Scientist: What are we starting from?

Colleague: The target is a peptidoglycan binding-like domain-containing protein from Calothrix, and the binder is a nanobody. Both are numbered sequentially along the chain shown, not by an antibody scheme.

Target sequence: MLTTAINVMPTLSIHSQGDAVMLLQKMLLYFGYLTCDRITGYYGSITDMAVRNFQTDQGLVSDGVVNDETWQSLIAKLPIPC

Starting binder sequence: QVQLQESGGGLVQAGGSLRLSCAVSGSGFYIISMDWYRQAPGKQRELVASLDFTGSTTYADSVKGRFTITRDNAKNTVYLQMNSLKPEDTAVYYCHARTVSLLGLPLIYDYWGQGTQVTVSS

The predicted pose of the binder on its target:
């Protein structure tokens, strides 16, 4: 299911599922926190560990909760188009 | 992909008000920010107002206190309320979206509307 426009980035945590989880997992893969077989669309324990490791590396609270602050840090590491 | 359609432009007397609308359609993305830019004849396009996914807003100094950017998620629409309009606000106003793709790689893309003319007469 694809997300329509002007939806806020959802808060994700353990047991979350769907397109936003897949997006998160792709970002974590791109940054080296996950392997490619982990793009499942389900926020399990492996995704939780990857998020906590990312949060620690960024100086965020390492709670496994992808809120606005964690999303901002993830998005800020993506390439900026010219 | 993403399509943006501006409306609400027109001719207005100085001191008047207009509300611009930007209808957003398409799928396969999340919106990182929605922005309004404007371009007057012979000038570069400039950022007027920005609203990011956290709800944080920024405004150009020339419009602070007069313009307000808002969104209506149920209507997939972003608005620019323009009050106390001045002749120097005359420009083509563009809606802009910065997105992250859900399809393929998580890449950032920028999309532009076609623009709507705002003309403020003295």
């Amino acid at each position: 299911m694809l997300t329509t426009a002007i939806n806020v980035m959802p808060t994700l945590s353990i047991h979350s599922q769907g397109d936003a989880v897949m997006l998160l997992q792709k970002m974590l893969l791109y940054f080296g926190y996950l392997t490619c077989d982990r793009i499942t669309g389900y926020y399990g324990s492996i995704t939780d560990m990857a998020v906590r490791n990312f949060q620690t590396d960024q100086g965020l609270v390492s709670d496994g909760v992808v809120n606005d602050e964690t999303w901002q840090s993830l998005i800020a590491k993506l390439p900026i188009p010219c | 992909q993403v399509q943006l359609q501006e409306s609400g432009g027109g001719l207005v007397q100085a001191g008047g008000s207009l509300r611009l609308s930007c209808a957003v359609s398409g799928s396969g993305f999340y919106i990182i920010s929605m922005d309004w830019y404007r371009q007057a004849p012979g000038k570069q396009r400039e950022l007027v107002a920005s609203l990011d996914f956290t709800g944080s807003t920024t405004y150009a100094d020339s419009v602070k206190g007069r313009f307000t950017i808002t969104r209506d998620n149920a209507k997939n629409t972003v608005y620019l309320q323009m009050n106390s309009l001045k002749p120097e606000d005359t420009a083509v106003y563009y809606c802009h979206a910065r997105t992250v793709s859900l399809l393929g790689l998580p890449l950032i893309y920028d999309y532009w509307g076609q623009g709507t003319q705002v003309t403020v007469s003295s």

Every pose here is modelled, and every verdict on binding comes from a computed interface score, not from a measurement.

Scientist: Where does the binder sit on the target?

Colleague: On a mixed surface. The target offers an N-terminal stretch, L2 to M9, partly strand and partly loop. Beside it are helix residues D19, A20, L23, K26 and M27, then a second helical patch of D68, W71, Q72 and I75, and a loop from L78 to P81. In the binder, Y30 of CDR1 reaches T3, M9, P10, A20 and L23. F53 of CDR2 covers M9 and the D68 to I75 patch. CDR3 lies along K26, M27 and L78, using L102, G104, P106 and I108. I'll call the best design so far the parent sequence.

Scientist: The first candidate has two CDR3 swaps, L to M at position 102 and P to S at position 106. What happens?

Colleague: Computed binding goes down, so the parent sequence stays. L102 touches target T3, D19 and L23, and its backbone hydrogen-bonds to K26. M102 keeps that bond and still rests on M22 and L23. S106, however, has no steady contact, where P106 covered K26, M27 and L78. Losing that nonpolar cover may matter, though the pair can't be separated here.

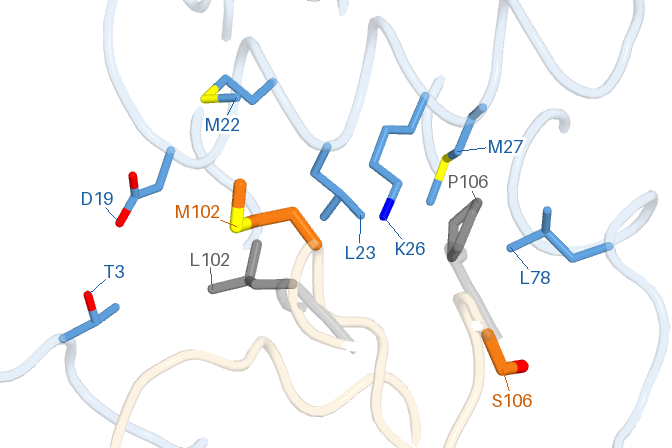
L to M at position 102 and P to S at position 106, with target T3, D19, M22, L23, K26, M27 and L78; old side chains are gray, new ones orange and target residues blue. Each close-up shows one of several predicted models, with close polar atoms joined by dashes; the text follows the consensus of the predictions, so the two can differ.

Scientist: Next, F to S at position 29, in CDR1?

Colleague: This candidate is inferior by the score and is dropped. F29 lies against target A5, whereas S29 only grazes T4. A small polar side chain probably can't replace the ring's nonpolar contact.

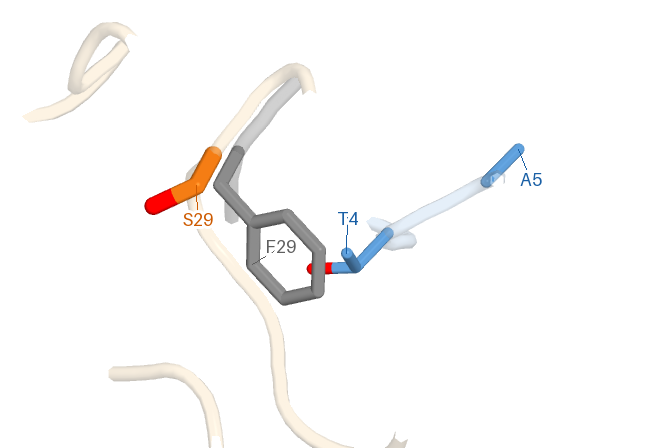
F to S at position 29, with target T4 and A5.

Scientist: What about F to V at position 53 together with L to Q at position 102?

Colleague: The pair is predicted to weaken binding by a large margin, and the parent sequence stands. F53 spans target M9, D68, W71, Q72 and I75; V53 keeps only M9 and Q72. Q102 loses the backbone bond to K26 and merely brushes N7 and L23. The likely cost is lost nonpolar surface at both places, but the candidate doesn't say which swap hurts more.

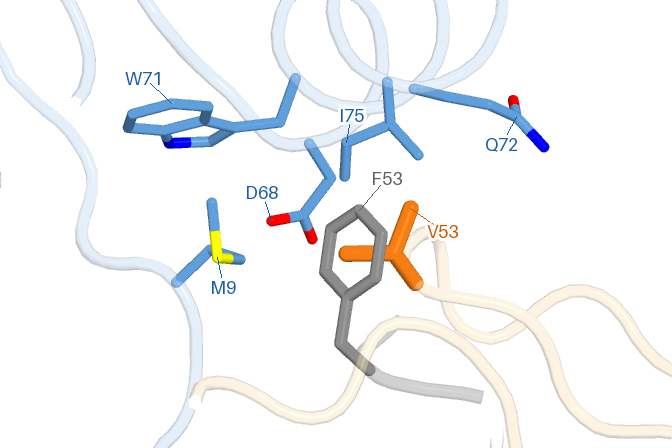
F to V at position 53, with target M9, D68, W71, Q72 and I75.

Scientist: And G to Y at position 28, in CDR1?

Colleague: Computed binding barely moves, so the swap is not carried forward. G28 lightly touches target L2 and T3, while Y28 settles on M1. Meanwhile Y30 gives up T3. One contact gained and one lost may roughly cancel.

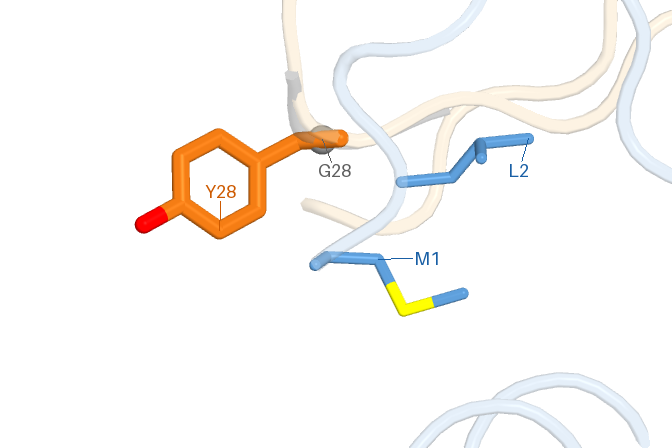
G to Y at position 28, with target M1 and L2.

Scientist: Position 106 again, this time P to E alone. Could an acid pair with K26?

Colleague: The model doesn't show that. The swap is predicted to impair binding, and the parent sequence remains. P106 rests on target K26, M27 and L78, but E106 holds no steady contact with any of them. A charged side chain is probably a poor substitute for nonpolar cover over M27 and L78.

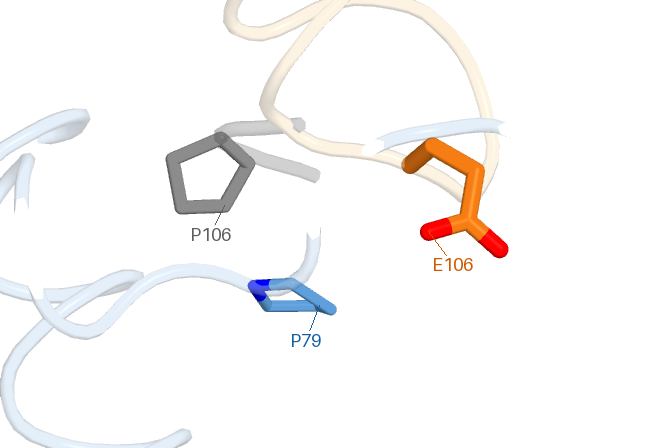
P to E at position 106, with target P79 and the old binder laid onto the new pose.

Scientist: I to K at position 32, in CDR1?

Colleague: Computed binding drops sharply, and the swap is rejected. I32 sits against target I75. With K32, the model can't place the binder reliably, so there are no new contacts to read. A positive charge facing a nonpolar isoleucine is a plausible reason.

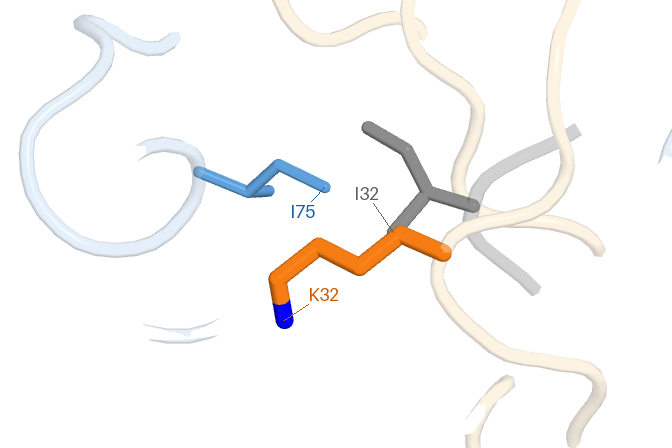
I to K at position 32, with target I75.

Scientist: Now two neighbours in CDR1: Y to F at position 30 and I to V at position 31.

Colleague: This candidate is superior by the score, and both swaps enter the parent sequence. F30 keeps target T3, M9, A20 and L23, trading P10 for D19. I31 only touched A5; V31 lies on I6 and forms backbone hydrogen bonds with A5 and N7. G26, S27 and G28 also gain backbone bonds to T3 or T4. Dropping tyrosine's hydroxyl may suit the mostly nonpolar pocket, but the two swaps came together and neither can take the credit.

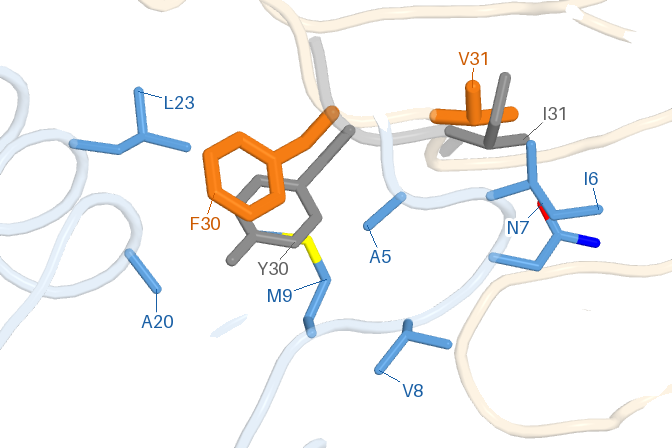
Y to F at position 30 and I to V at position 31, with target A5, I6, N7, V8, M9, A20 and L23.

Scientist: On that new parent, L to E at position 102 with P to S at position 106?

Colleague: Predicted to weaken binding, so neither swap is kept. E102 retains the backbone bond to K26 and still touches target D19, M22 and L23, but it brings a negative charge close to D19, which is also negative. S106 again lacks steady contact, where P106 now covers K26, M27, Y30 and L78. Charge repulsion is a reasonable suspect, with the lost proline contacts as another.

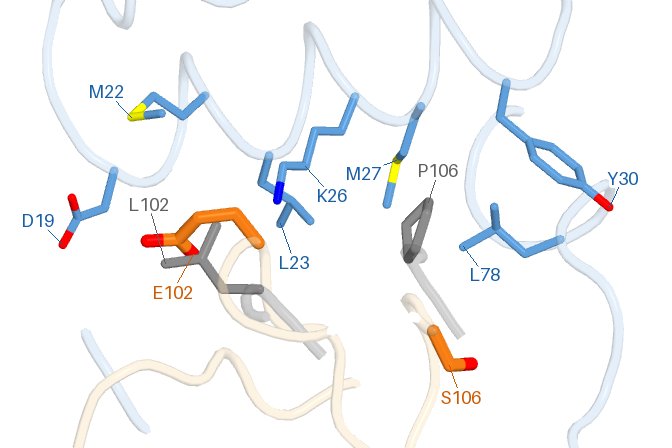
L to E at position 102 and P to S at position 106, with target D19, M22, L23, K26, M27, Y30 and L78.

Scientist: What if V becomes W at position 31, and L becomes I at position 51 in CDR2?

Colleague: Computed binding goes down, and the parent sequence is unchanged. V31 loses its backbone bonds to target A5 and N7 and its contact with I6; W31 touches only N7. At position 51, the backbone bond to N7 disappears too. Tryptophan's bulk may not fit beside the strand, though the second swap could share the blame.

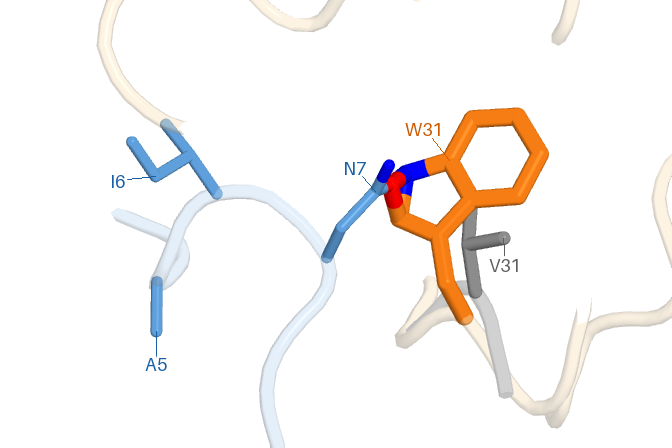
V to W at position 31, with target A5, I6 and N7.

Scientist: F to H at position 30, plus G to D at position 104 in CDR3?

Colleague: Far inferior by the score, so both are discarded. F30 reaches target T3, M9, D19, A20 and L23, while H30 keeps only M9 and L23. D104 loses G104's backbone bond to K26 and just grazes that residue. The smaller, more polar ring probably fills the pocket less well, but the share owed to D104 is unknown.

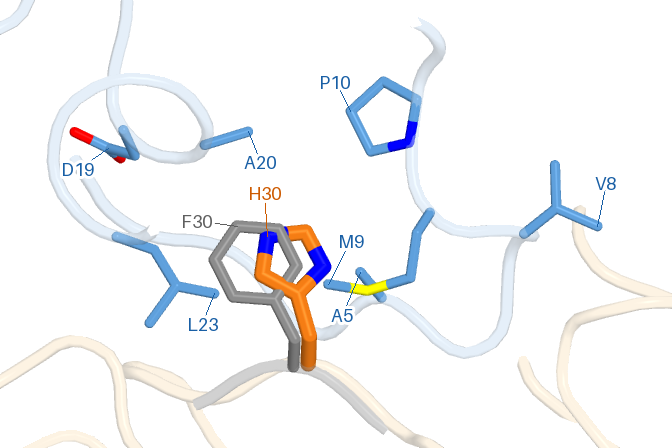
F to H at position 30, with target A5, V8, M9, P10, D19, A20 and L23.

Scientist: Then L to V at position 103 and G to W at position 104?

Colleague: The pair is predicted to impair binding and goes no further. L103 sits on target L2, whereas V103 barely meets K26. W104 loses the backbone bond to K26 and offers only slight contact in return. Bulk at 104 may disturb the loop's fit, but the shorter side chain at 103 is an alternative explanation.

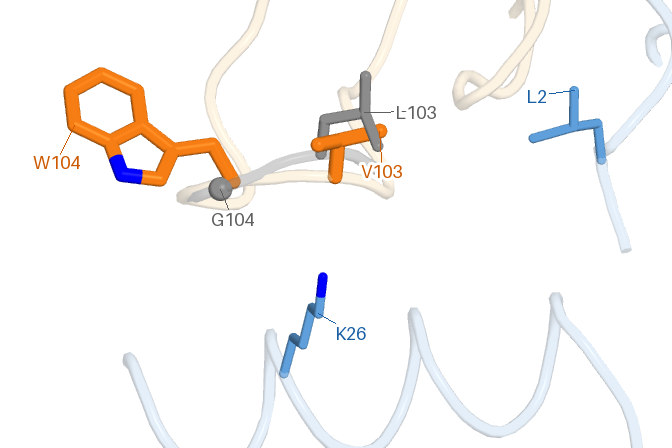
L to V at position 103 and G to W at position 104, with target L2 and K26.

Scientist: S to R at position 33, at the end of CDR1?

Colleague: This one is predicted to strengthen binding, and R33 joins F30 and V31 in the parent sequence. Its own contacts don't explain why: S33 and R33 both touch target N7 only lightly. Elsewhere, V100 gains M27 and I108 gains P81, while P106 loses L78 and S27 loses a backbone bond to T4. The cause remains open.

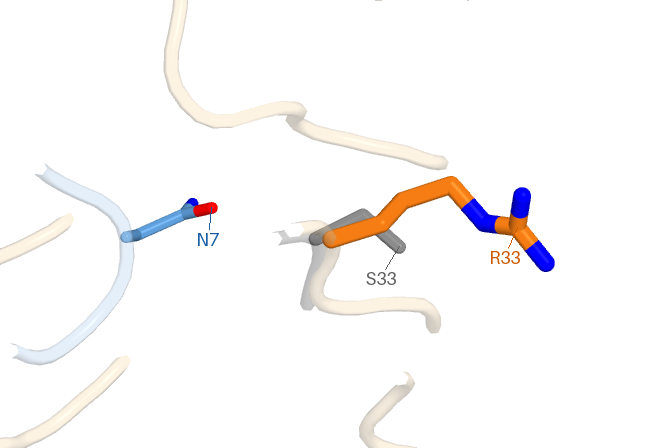
S to R at position 33, with target N7.

Scientist: D to Q at position 52 in CDR2, with G to D at position 104?

Colleague: Computed binding falls, so the parent sequence holds. D52's faint touch on target N7 vanishes with Q52. D104 again lacks the backbone bond to K26 and only skims it. Opposite charges alone evidently don't make up for the change in this model, though position 52 may contribute.

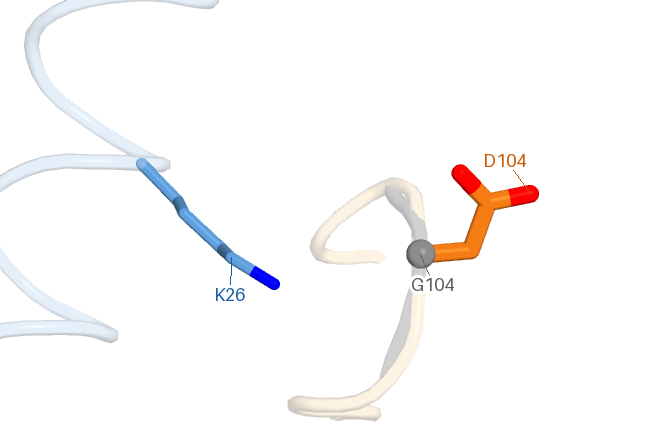
G to D at position 104, with target K26.

Scientist: Two more in CDR3: S to R at position 101 and I to L at position 108?

Colleague: Inferior by the score, and not adopted. That isn't obvious from the swapped residues. R101 touches target L23 as lightly as S101 did. L108 keeps L78, trades P81 for I80 and gains a backbone bond to P79. Against that, V100 loses M27 and L78, and F30 loses D19. The contacts give no clear reason.

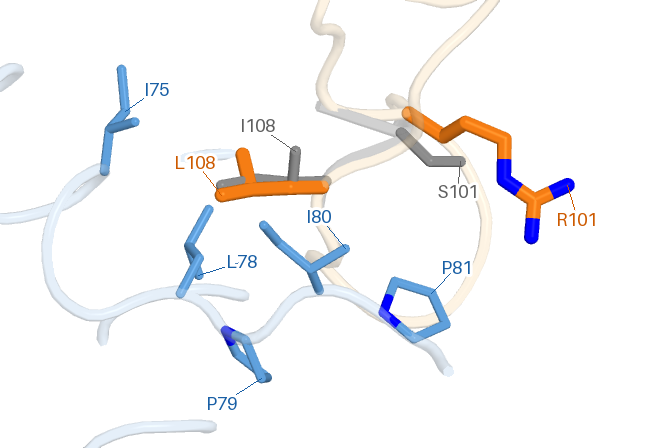
S to R at position 101 and I to L at position 108, with target I75, L78, P79, I80 and P81.

Scientist: R to L at position 98, where CDR3 begins?

Colleague: Predicted to weaken binding; R98 stays. It only brushes target I80, and L98 has no steady contact at all. V100 also loses M27 and I108 loses P81, while P106 gains L78. Such small direct changes don't really account for the result.

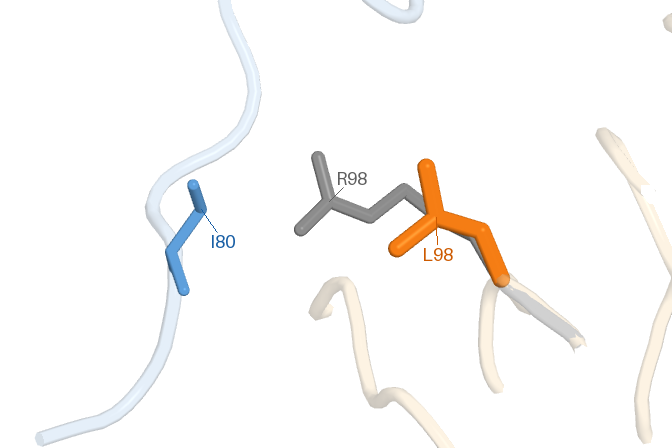
R to L at position 98, with target I80.

Scientist: F to M at position 30, on its own?

Colleague: Computed binding goes down by a large margin, and F30 is retained. F30 touches target A5, M9, D19, A20 and L23; M30 keeps just M9 and L23. Methionine is nonpolar too, so the missing aromatic ring is the likeliest reason.

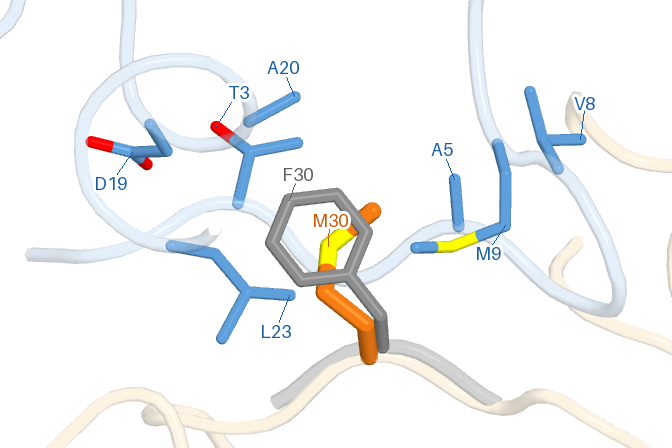
F to M at position 30, with target T3, A5, V8, M9, D19, A20 and L23.

Scientist: And G to I at position 104 with D to G at position 110?

Colleague: The pair is predicted to impair binding severely, so the parent sequence stays as it is. I104 has neither the backbone bond to target K26 nor any steady contact. D110 only grazed P81, and G110 doesn't reach it. A bulkier residue at 104 may be the problem, but the swaps weren't separated.

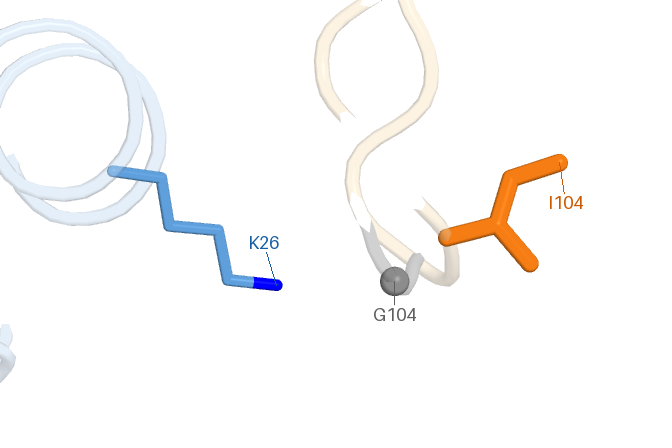
G to I at position 104, with target K26.

Scientist: So which design ends up best?

Colleague: The one carrying F30, V31 and R33. It is superior to the starting design by the score, and its modelled interface has moderate confidence.

Best design: QVQLQESGGGLVQAGGSLRLSCAVSGSGFFVIRMDWYRQAPGKQRELVASLDFTGSTTYADSVKGRFTITRDNAKNTVYLQMNSLKPEDTAVYYCHARTVSLLGLPLIYDYWGQGTQVTVSS

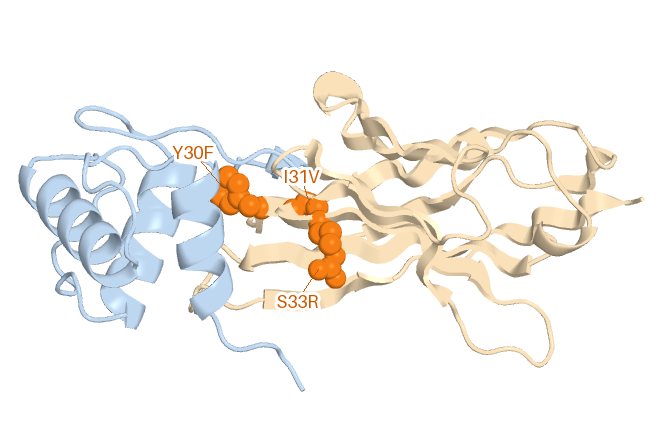
The whole complex, with the target pale blue, the binder pale orange and the side chains that differ from the start shown as orange spheres.

Scientist: What does this target want from a binder?

Colleague: The predictions favor an aromatic, largely nonpolar residue at position 30, set among A5, M9, A20 and L23. Phenylalanine is in the best design, methionine alone is much worse, and histidine did badly alongside another swap. F29 and I32 should also stay nonpolar: serine at 29 and lysine at 32 each hurt on their own. At 53, a large aromatic covers W71 and I75, and valine looks too small, although it was tested only with a second swap.

At 31, valine accompanies backbone bonding to A5 and N7, and tryptophan looks unsuitable, again with a partner swap clouding the case. In CDR3, P106 is worth keeping over K26 and M27, since glutamate alone is worse. Leucine at 102 is favored over methionine, glutamine and glutamate, and glycine at 104 over aspartate, tryptophan and isoleucine, but every one of those alternatives came with another swap.

R33 helps for reasons the contacts don't reveal, and R98 is better left alone. Above all, avoid putting charge or small polar groups where the binder meets nonpolar target residues, and avoid an acid near D19.